# Editing an antibody against Enhancer of rudimentary-like protein

The target was Protein enhancer of rudimentary-like, from Diptera: MSHTILLVQPGACPQSRTFCDYESLNECMEGVCKSYEDHLKKLYPNKRTIKYEIGQLFDFIDTMRDICCLVYQKTTRTYAPFNKKWIKDKLYVMLRSAS

The starting antibody Fv, numbered sequentially along each chain, was: VH: EVQLVQSGAEVKKPGASVKVSCKASGYTFTDFNIHWVRQAPGQGLEWIGYIDPDDGDTTYARKFQGRVTMTADTSTSTVYMELSSLRSEDTAVYYCARNDVIGVPYFLYWGQGTLVTVSS VL: DVQVTQSPSSLSASVGDRVTITCRSSQSLELSEKFNGLSWYLHKPGKAPQLLIYEASTRASGVPDRFSGSGSGTDFTLTISSLQPEDFATYYCQQYRTSYLTFGQGTKVEIK

The predicted pose of the binder on its target:
């Protein structure tokens, strides 16, 4: 279990910068998916379930000006930074295995 | 065993509509999107769009937006693709297809194809 | 929309030949650092397309070892190491990186 901090800048304005923290990397990745699912719920409030293709999720992530995460490393007692490409790799593996 | 079984060949005049069915079996129908792909004579494969059979949500290729309508009937595990305002260039074999795994649209499972002929 | 273009459009070959088909994308098909959203299909007249390769390089179950895929980003290759009689068909690449899927125009492999 590695405490994970997700850092997001949705648009060009630095004032839009935000963060969320999670108890684990898996919870952080689920949180990214949840963020997209919440976006879809706002667009389609009458839908009972939310389903999407990988390209839709990744297109959504690519609309963000910036996204990265900091993952706690027990051995060094520091946070290691990981970029958007790394996050997408973890998301792809997680979603592929969910089937 | 996953199977997708399509309706039979259709002959239509220009300006008419056609509705092709795709009956799914061997899996939980509402778990996977169904995509449609066509091939006109002498042409390559062309993606038309997909439907989520759980709630009827659709995504259509830009070329077909406004002419295609996809629907699903969960009671019969059947998806329908309707193409309107038919032209001779819509003559093609139409396939339904399903993802191998949920949310990742490479297609392991395909229907047998439905020939739609549009002639004057 | 993402364009994917195959080369060559057709080729003639003999049984046992090594065949190479390329697919070039108008933009990167990278899904992640390790994975690309590109698949390859084999298609014969009167039959449904058959999945050969997904993730640019992963062979689908039951597909013979003579089929291999490689490449990343915008440039991809399907290789048939020793062409068999059943391999004379049309081959398509397909991208699934974006919300709107696209196929290459196809490469017809014919007997010489």
């Amino acid at each position: 279990m590695s405490h994970t901090i997700l850092l997001v800048q949705p648009g060009a304005c630095p004032q839009s910068r935000t963060f969320c923290d999670y108890e684990s990397l898996n919870e952080c990745m689920e949180g990214v998916c949840k963020s997209y699912e919440d976006h879809l719920k706002k667009l389609y409030p009458n839908k009972r379930t939310i389903k999407y293709e990988i390209g839709q999720l990744f297109d959504f992530i690519d609309t963000m000006r910036d996204i990265c995460c900091l993952v706690y490393q027990k051995t060094t007692r520091t946070y290691a930074p990981f970029n958007k490409k790394w996050i997408k790799d973890k998301l792809y593996v997680m979603l592929r295995s969910a089937s | 065993e996953v199977q997708l079984v399509q309706s039979g060949a259709e002959v239509k005049k220009p300006g008419a509509s056609v509705k092709v069915s795709c009956k799914a079996s061997g899996y939980t129908f509402t778990d996977f999107n169904i995509h449609w792909v066509r091939q006109a004579p002498g042409q390559g494969l062309e993606w038309i769009g997909y439907i989520d059979p759980d709630d009827g949500d659709t995504t259509y290729a830009r070329k077909f937006q406004g002419r295609v309508t996809m629907t699903a009937d969960t009671s019969t595990s059947t998806v329908y693709m309707e193409l309107s305002s038919l032209r001779s260039e819509d003559t093609a074999v139409y396939y339904c297809a399903r993802n191998d795994v949920i949310g990742v649209p490479y297609f392991l499972y395909w229907g047998q194809g439905t020939l739609v002929t549009v002639s004057s | 929309d993402v364009q994917v273009t195959q080369s060559p459009s057709s080729l003639s070959a003999s049984v046992g030949d090594r065949v190479t088909i390329t697919c070039r994308s108008s933009q990167s098909l990278e899904l992640s650092e390790k994975f690309n959203g590109l698949s390859w299909y084999l298609h014969k007249p009167g039959k449904a397309p058959q999945l050969l390769i997904y993730e640019a390089s992963t062979r689908a179950s039951g597909v013979p070892d003579r089929f291999s895929g490689s490449g990343s980003g915008t440039d991809f290759t399907l290789t048939i190491s020793s062409l068999q009689p059943e391999d004379f068909a049309t081959y398509y690449c397909q991208q699934y990186r974006t919300s709107y899927l696209t196929f290459g125009q196809g490469t017809k492999v014919e007997i010489k």

All structures and binding effects here came from computation rather than measurement.

## Light S32E

Light S32E was predicted to weaken binding severely relative to the starting design, the first parent. In CDR-L1, the serine had nestled against target K88 and D89 and hydrogen-bonded to D89. The variant could not be placed reliably on the target, but a longer, negative side chain would plausibly be both crowded and repelled beside that aspartate.

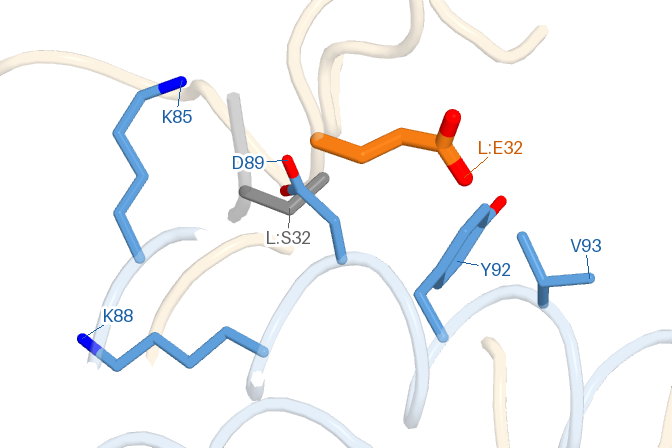
Light S32E is shown near target K88 and D89, with the old side chain gray, the new one orange and target residues blue. Each close-up shows one of several predicted models, with close polar atoms joined by dashes; the description keeps to bonds found in a majority of the models.

## Heavy P105Y

Heavy P105Y, in CDR-H3, was computed to be roughly neutral, and the parent stayed. Tyrosine lay against target E53 as proline had. Heavy N33 lost its hydrogen bond to E53 while light S99 gained one, so the surrounding changes may have balanced out.

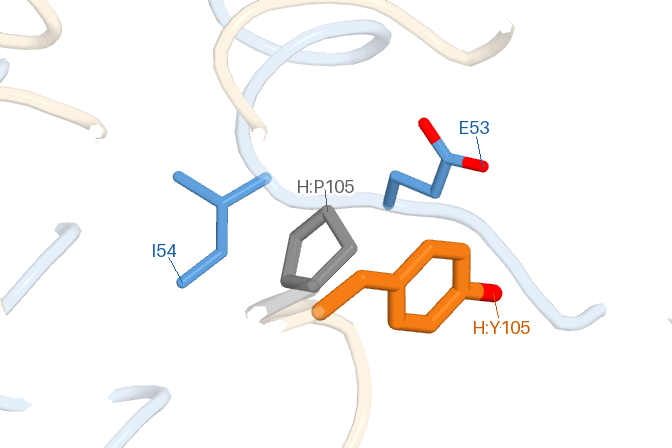
Heavy P105Y is shown with target E53 and I54.

## Heavy V104I

Heavy V104I was predicted to boost binding greatly, and this variant became the parent. The CDR-H3 valine had rested against target Y92; isoleucine also reached I54 and R96. Its extra carbon probably filled space between them, burying more nonpolar surface and outweighing the loss of heavy N33's hydrogen bond to target E53.

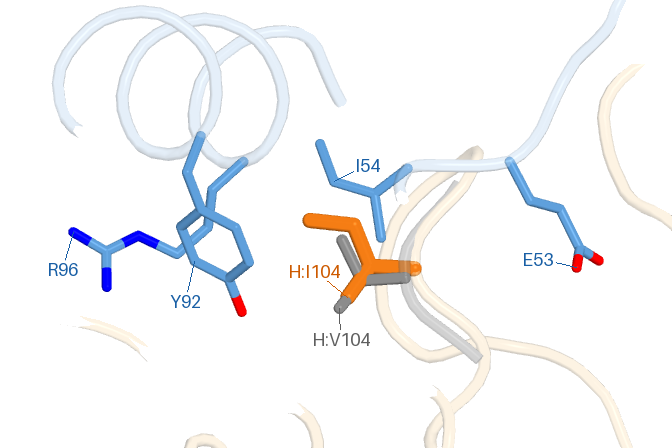
Heavy V104I is shown among target I54, Y92 and R96.

## Light E33D + F35Y

The CDR-L1 pair light E33D + F35Y was computed to be unfavorable and was dropped. Light D33 stayed against target K85 but lost the backbone hydrogen bond to D89. Light Y35 kept the ring's contacts with target Y92 and V93 and added a hydrogen bond to R96. This variant alone could not assign the cost to either edit.

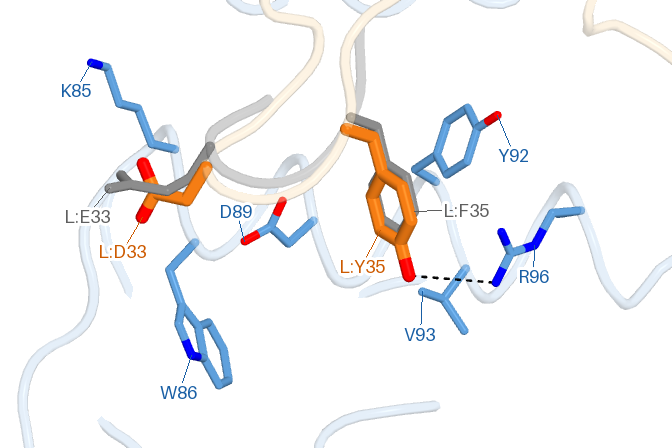
Light E33D + F35Y is shown with target K85, D89, Y92, V93 and R96.

## Light Y96V

A large loss of binding was predicted for light Y96V, in CDR-L3. The tyrosine had only grazed target Y92, and valine made similarly faint contact with I54 and G55. However, light L31 came away from target I54, and light S32 from target K88. The aromatic ring may have braced CDR-L1, and it was retained.

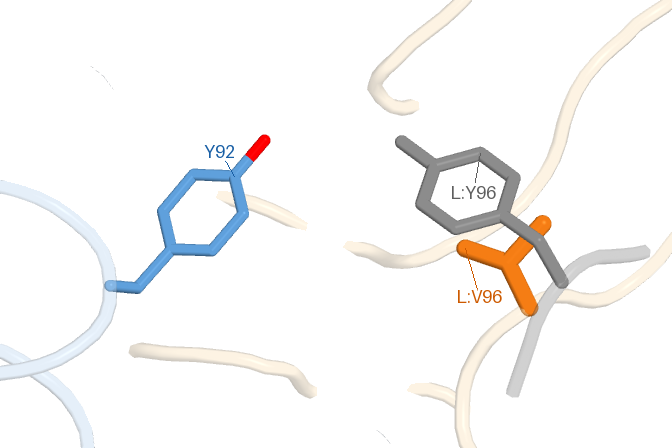
Light Y96V is shown beside target Y92.

## Light F35Y

On its own, light F35Y was predicted to diminish binding, so the parent stood. Either ring lay against target Y92 and V93, leaving no clear explanation in the contacts. One possibility is that the added hydroxyl cost more to pull out of water than this site could repay.

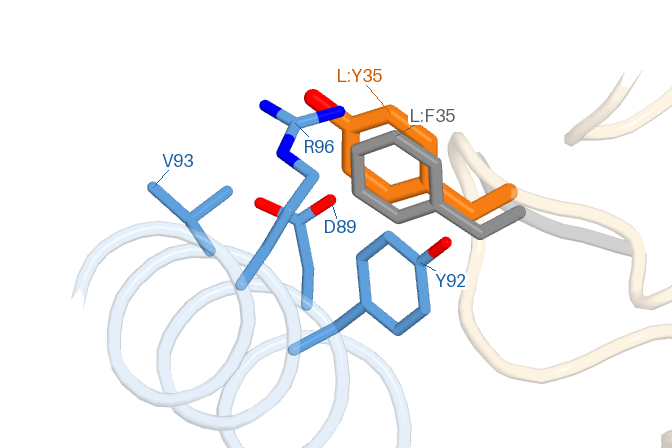
Light F35Y is shown with target D89, Y92, V93 and R96.

## Light E55T

Light E55T, in CDR-L2, was computed to be unfavorable and was set aside. Threonine preserved the hydrogen bond to target Y92 but gave up glutamate's salt bridge and close contact with R96. Light Y54 now leaned on that arginine, which apparently did not replace a complementary charge.

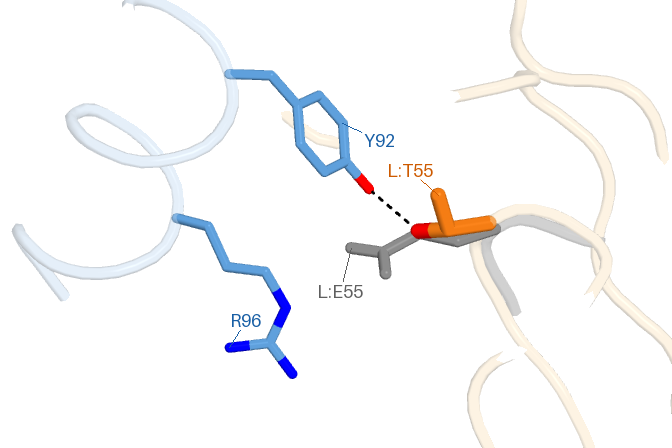
Light E55T is shown with target Y92 and R96.

## Heavy I102P + G103A

Together, heavy I102P + G103A were predicted to strengthen binding, and both joined heavy V104I in the parent. Proline lost isoleucine's backbone hydrogen bond to target S99 and only brushed A98 and S99. Alanine kept glycine's backbone-to-backbone bond with target I54, while light Y96 gained a hydrogen bond to target Y92. Both new residues restrict backbone motion, so they may have held CDR-H3 nearer its bound shape.

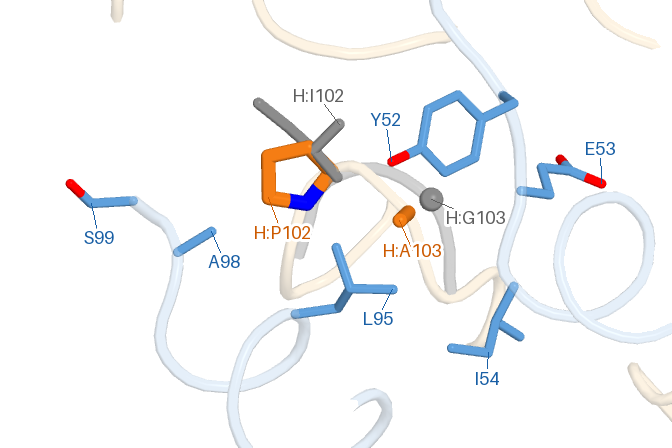
Heavy I102P + G103A is shown with target I54, L95, A98 and S99.

## Heavy A103G

Heavy A103G, which restored glycine while leaving the proline, was predicted to weaken binding. The backbone bond to target I54 survived, but light Y96's bond to target Y92 disappeared. This isolated a contribution from alanine, at least alongside heavy P102, and fitted the idea that a less flexible loop helped. Alanine stayed.

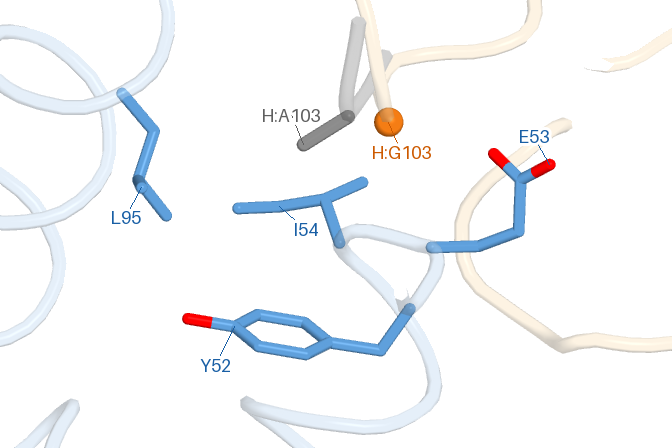
Heavy A103G is shown with target Y52, E53, I54 and L95.

## Light E30L + R97F

Light E30L + R97F was computed to be unfavorable and was not kept. In the parent, light E30 in CDR-L1 formed a salt bridge with target K85, as did light R97 in CDR-L3 with target D59. Leucine found no lasting contact, and phenylalanine merely skimmed target G55. Trading charge pairs for poorly buried hydrophobic groups probably hurt, though the edits' shares were not separated.

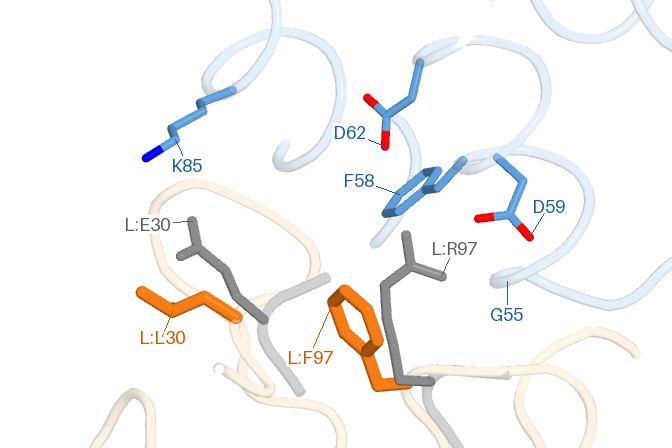
Light E30L + R97F is shown with target G55, D59, D62 and K85.

## Heavy D55Y

Predicted binding fell sharply with heavy D55Y, leaving the parent in place. The CDR-H2 aspartate had formed a salt bridge with target K47, whereas tyrosine simply lay against the lysine. Heavy V101 also lost contact with target R96, and heavy I104 with target I54. The cost may therefore have combined a missing charge with a disturbed CDR-H3 fit.

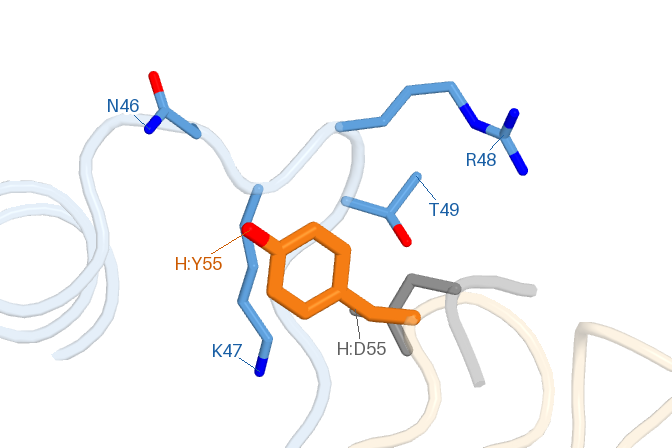
Heavy D55Y is shown near target K47, R48 and T49.

## Light F35Y with heavy P102 and A103

In the parent carrying heavy P102 and A103, light F35Y was computed to be strongly unfavorable. Phenylalanine here touched target R96 as well as Y92 and V93. Tyrosine lost the R96 contact, and light Y96's hydrogen bond to target Y92 went too. A snugger site may have left less tolerance for the hydroxyl, and phenylalanine remained.

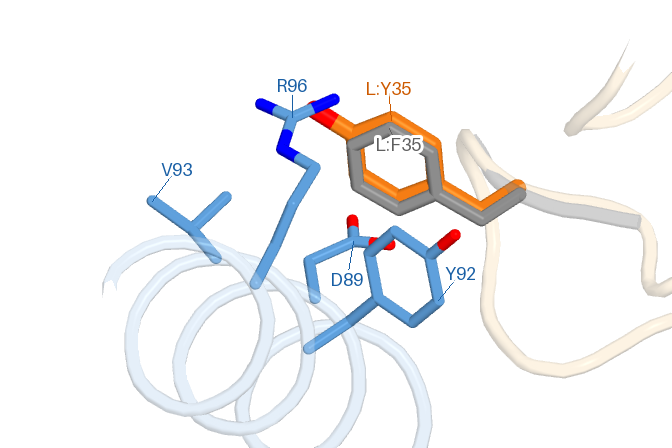
Light F35Y is shown among target D89, Y92, V93 and R96.

## Light E33N

Light E33N was predicted to diminish binding and was discarded. Asparagine removed a negative charge near target D89, kept the backbone hydrogen bond to it and added contact with K85. Those changes looked helpful and did not explain the result, although farther away light S99 lost its hydrogen bond to target Q56.

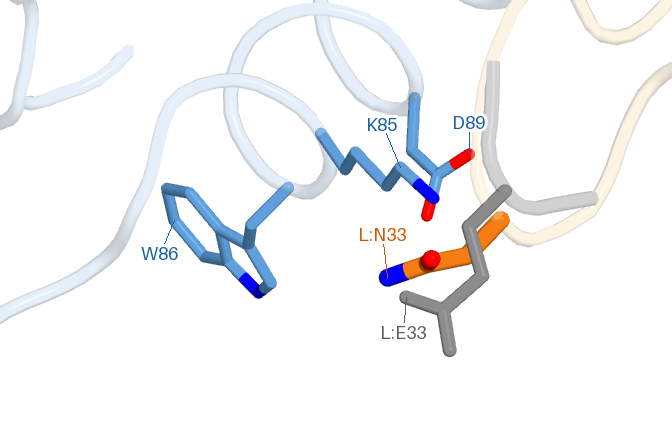
Light E33N is shown with target K85, W86 and D89.

## Light E33D

Light E33D alone was computed to be unfavorable, so glutamate stayed. Aspartate retained both the backbone bond and the like-charge proximity to target D89, and even gained a salt bridge with K85. The bond from light S99 to target Q56 was again lost. Since aspartate and asparagine are both shorter than glutamate, length may have mattered more than charge.

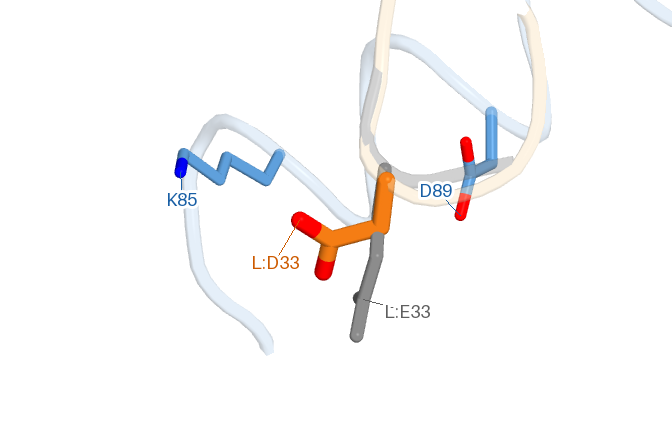
Light E33D is shown with target K85 and D89.

## Heavy D54Y

Weaker binding was predicted for heavy D54Y, in CDR-H2, and it was not carried forward. Tyrosine still touched target T49 but lacked aspartate's hydrogen bond to it, and heavy D57 lost its close fit against target K47. This polar target loop seemed better served by a compact hydrogen-bond acceptor than by a bulky ring.

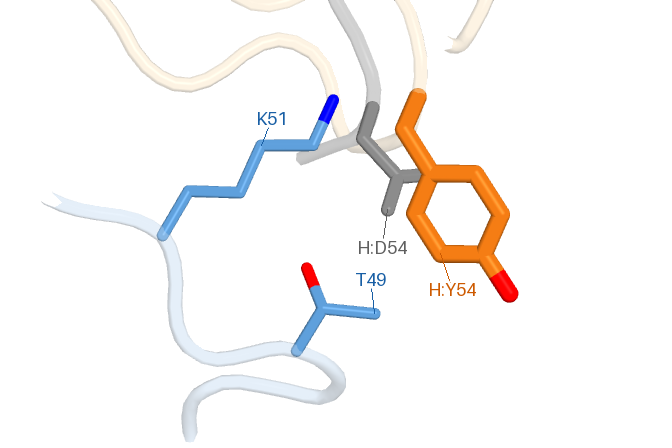
Heavy D54Y is shown with target T49 and K51.

## Light K34R

Light K34R, in CDR-L1, was predicted to weaken binding, and the parent kept lysine. Arginine gained a salt bridge with target D89, but the backbone hydrogen bonds from light positions 33 and 34 to that residue vanished. Accommodating the broader side chain may have shifted the loop at a cost the new charge pair could not cover.

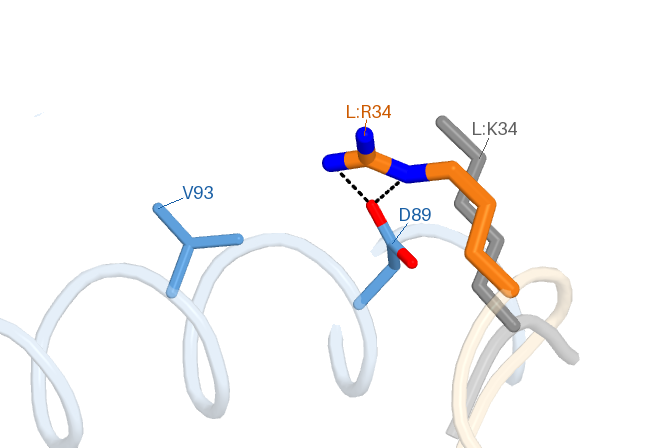
Light K34R is shown with target D89 and V93.

## Heavy N99P

Heavy N99P was computed to be favorable and entered the parent. Neither the parent's asparagine nor the proline made sustained contact with the target, though light S99 gained a hydrogen bond to target E53. The benefit was presumably indirect, perhaps from proline stiffening the base of CDR-H3.

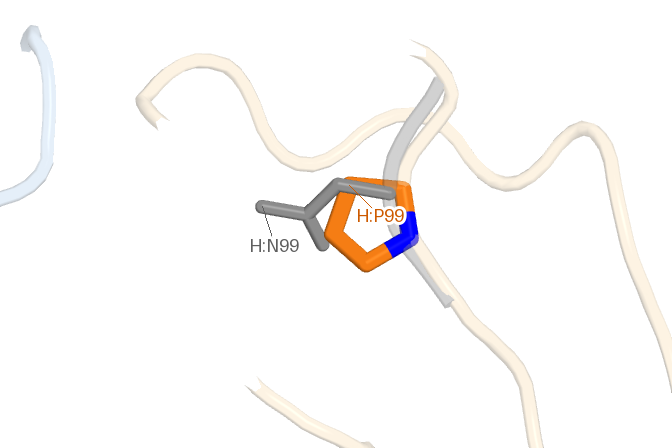
Heavy N99P is shown with no target residue near enough to draw.

## Light S32M + E55A

Light S32M + E55A was predicted to diminish binding drastically and was rejected. No trustworthy bound arrangement emerged, so the new contacts were unknown. Methionine may have crowded the site where serine had bonded to target D89, and alanine could not reproduce glutamate's polar bonds to target Y92 and R96. Either edit or both could have been responsible.

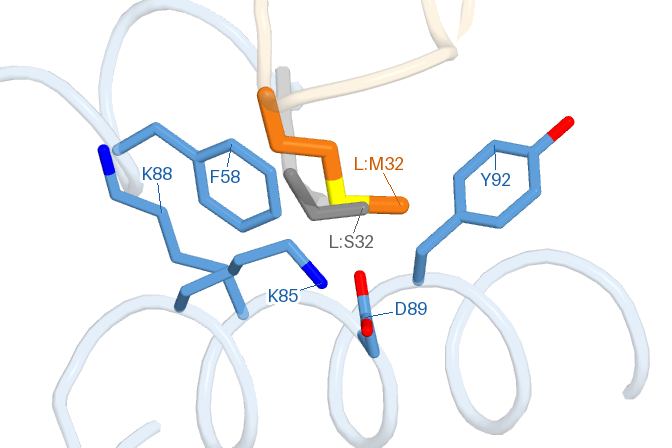
Light S32M is shown near target K88, D89 and Y92.

## Heavy N99P + I102P + G103A + V104I

The best design overall carried these four CDR-H3 edits. Its interface was modelled with confidence, and it was predicted to bind far better than the start.

Its sequence was: VH: EVQLVQSGAEVKKPGASVKVSCKASGYTFTDFNIHWVRQAPGQGLEWIGYIDPDDGDTTYARKFQGRVTMTADTSTSTVYMELSSLRSEDTAVYYCARPDVPAIPYFLYWGQGTLVTVSS VL: DVQVTQSPSSLSASVGDRVTITCRSSQSLELSEKFNGLSWYLHKPGKAPQLLIYEASTRASGVPDRFSGSGSGTDFTLTISSLQPEDFATYYCQQYRTSYLTFGQGTKVEIK

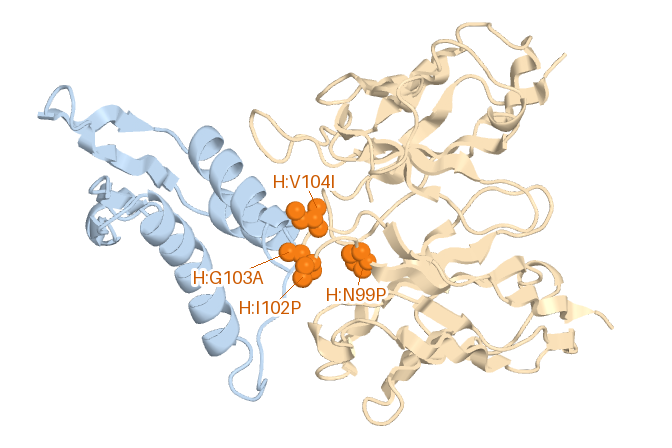
The whole final complex is shown with the target pale blue, the binder pale orange and side chains that differ from the start as orange spheres.

## What this target wants from a binder

The predictions favored close nonpolar contact around target I54, Y92, V93 and R96, supplied by heavy I104 with light L31 and F35. They also favored a seemingly stiffer CDR-H3, with proline at heavy 99 and alanine at heavy 103. Heavy P102 came along with that alanine, but its own value was not established.

Around that core, the favored designs matched the target's charges: heavy D55 with target K47, light E55 with target R96, and, tested only together, light E30 and R97 with target K85 and D59. They kept heavy D54 bonded to target T49 and an aromatic residue at light 96. Near target D89, the preference was for a small serine at light 32, followed by glutamate and lysine.

The predictions argued against replacing those charge partners with hydrophobic groups, enlarging light 32, shortening light 33, or putting arginine at light 34 or tyrosine at light 35. Even edits that added a salt bridge could be computed as unfavorable, while the predicted gains came from a fuller fit and, probably, a steadier loop.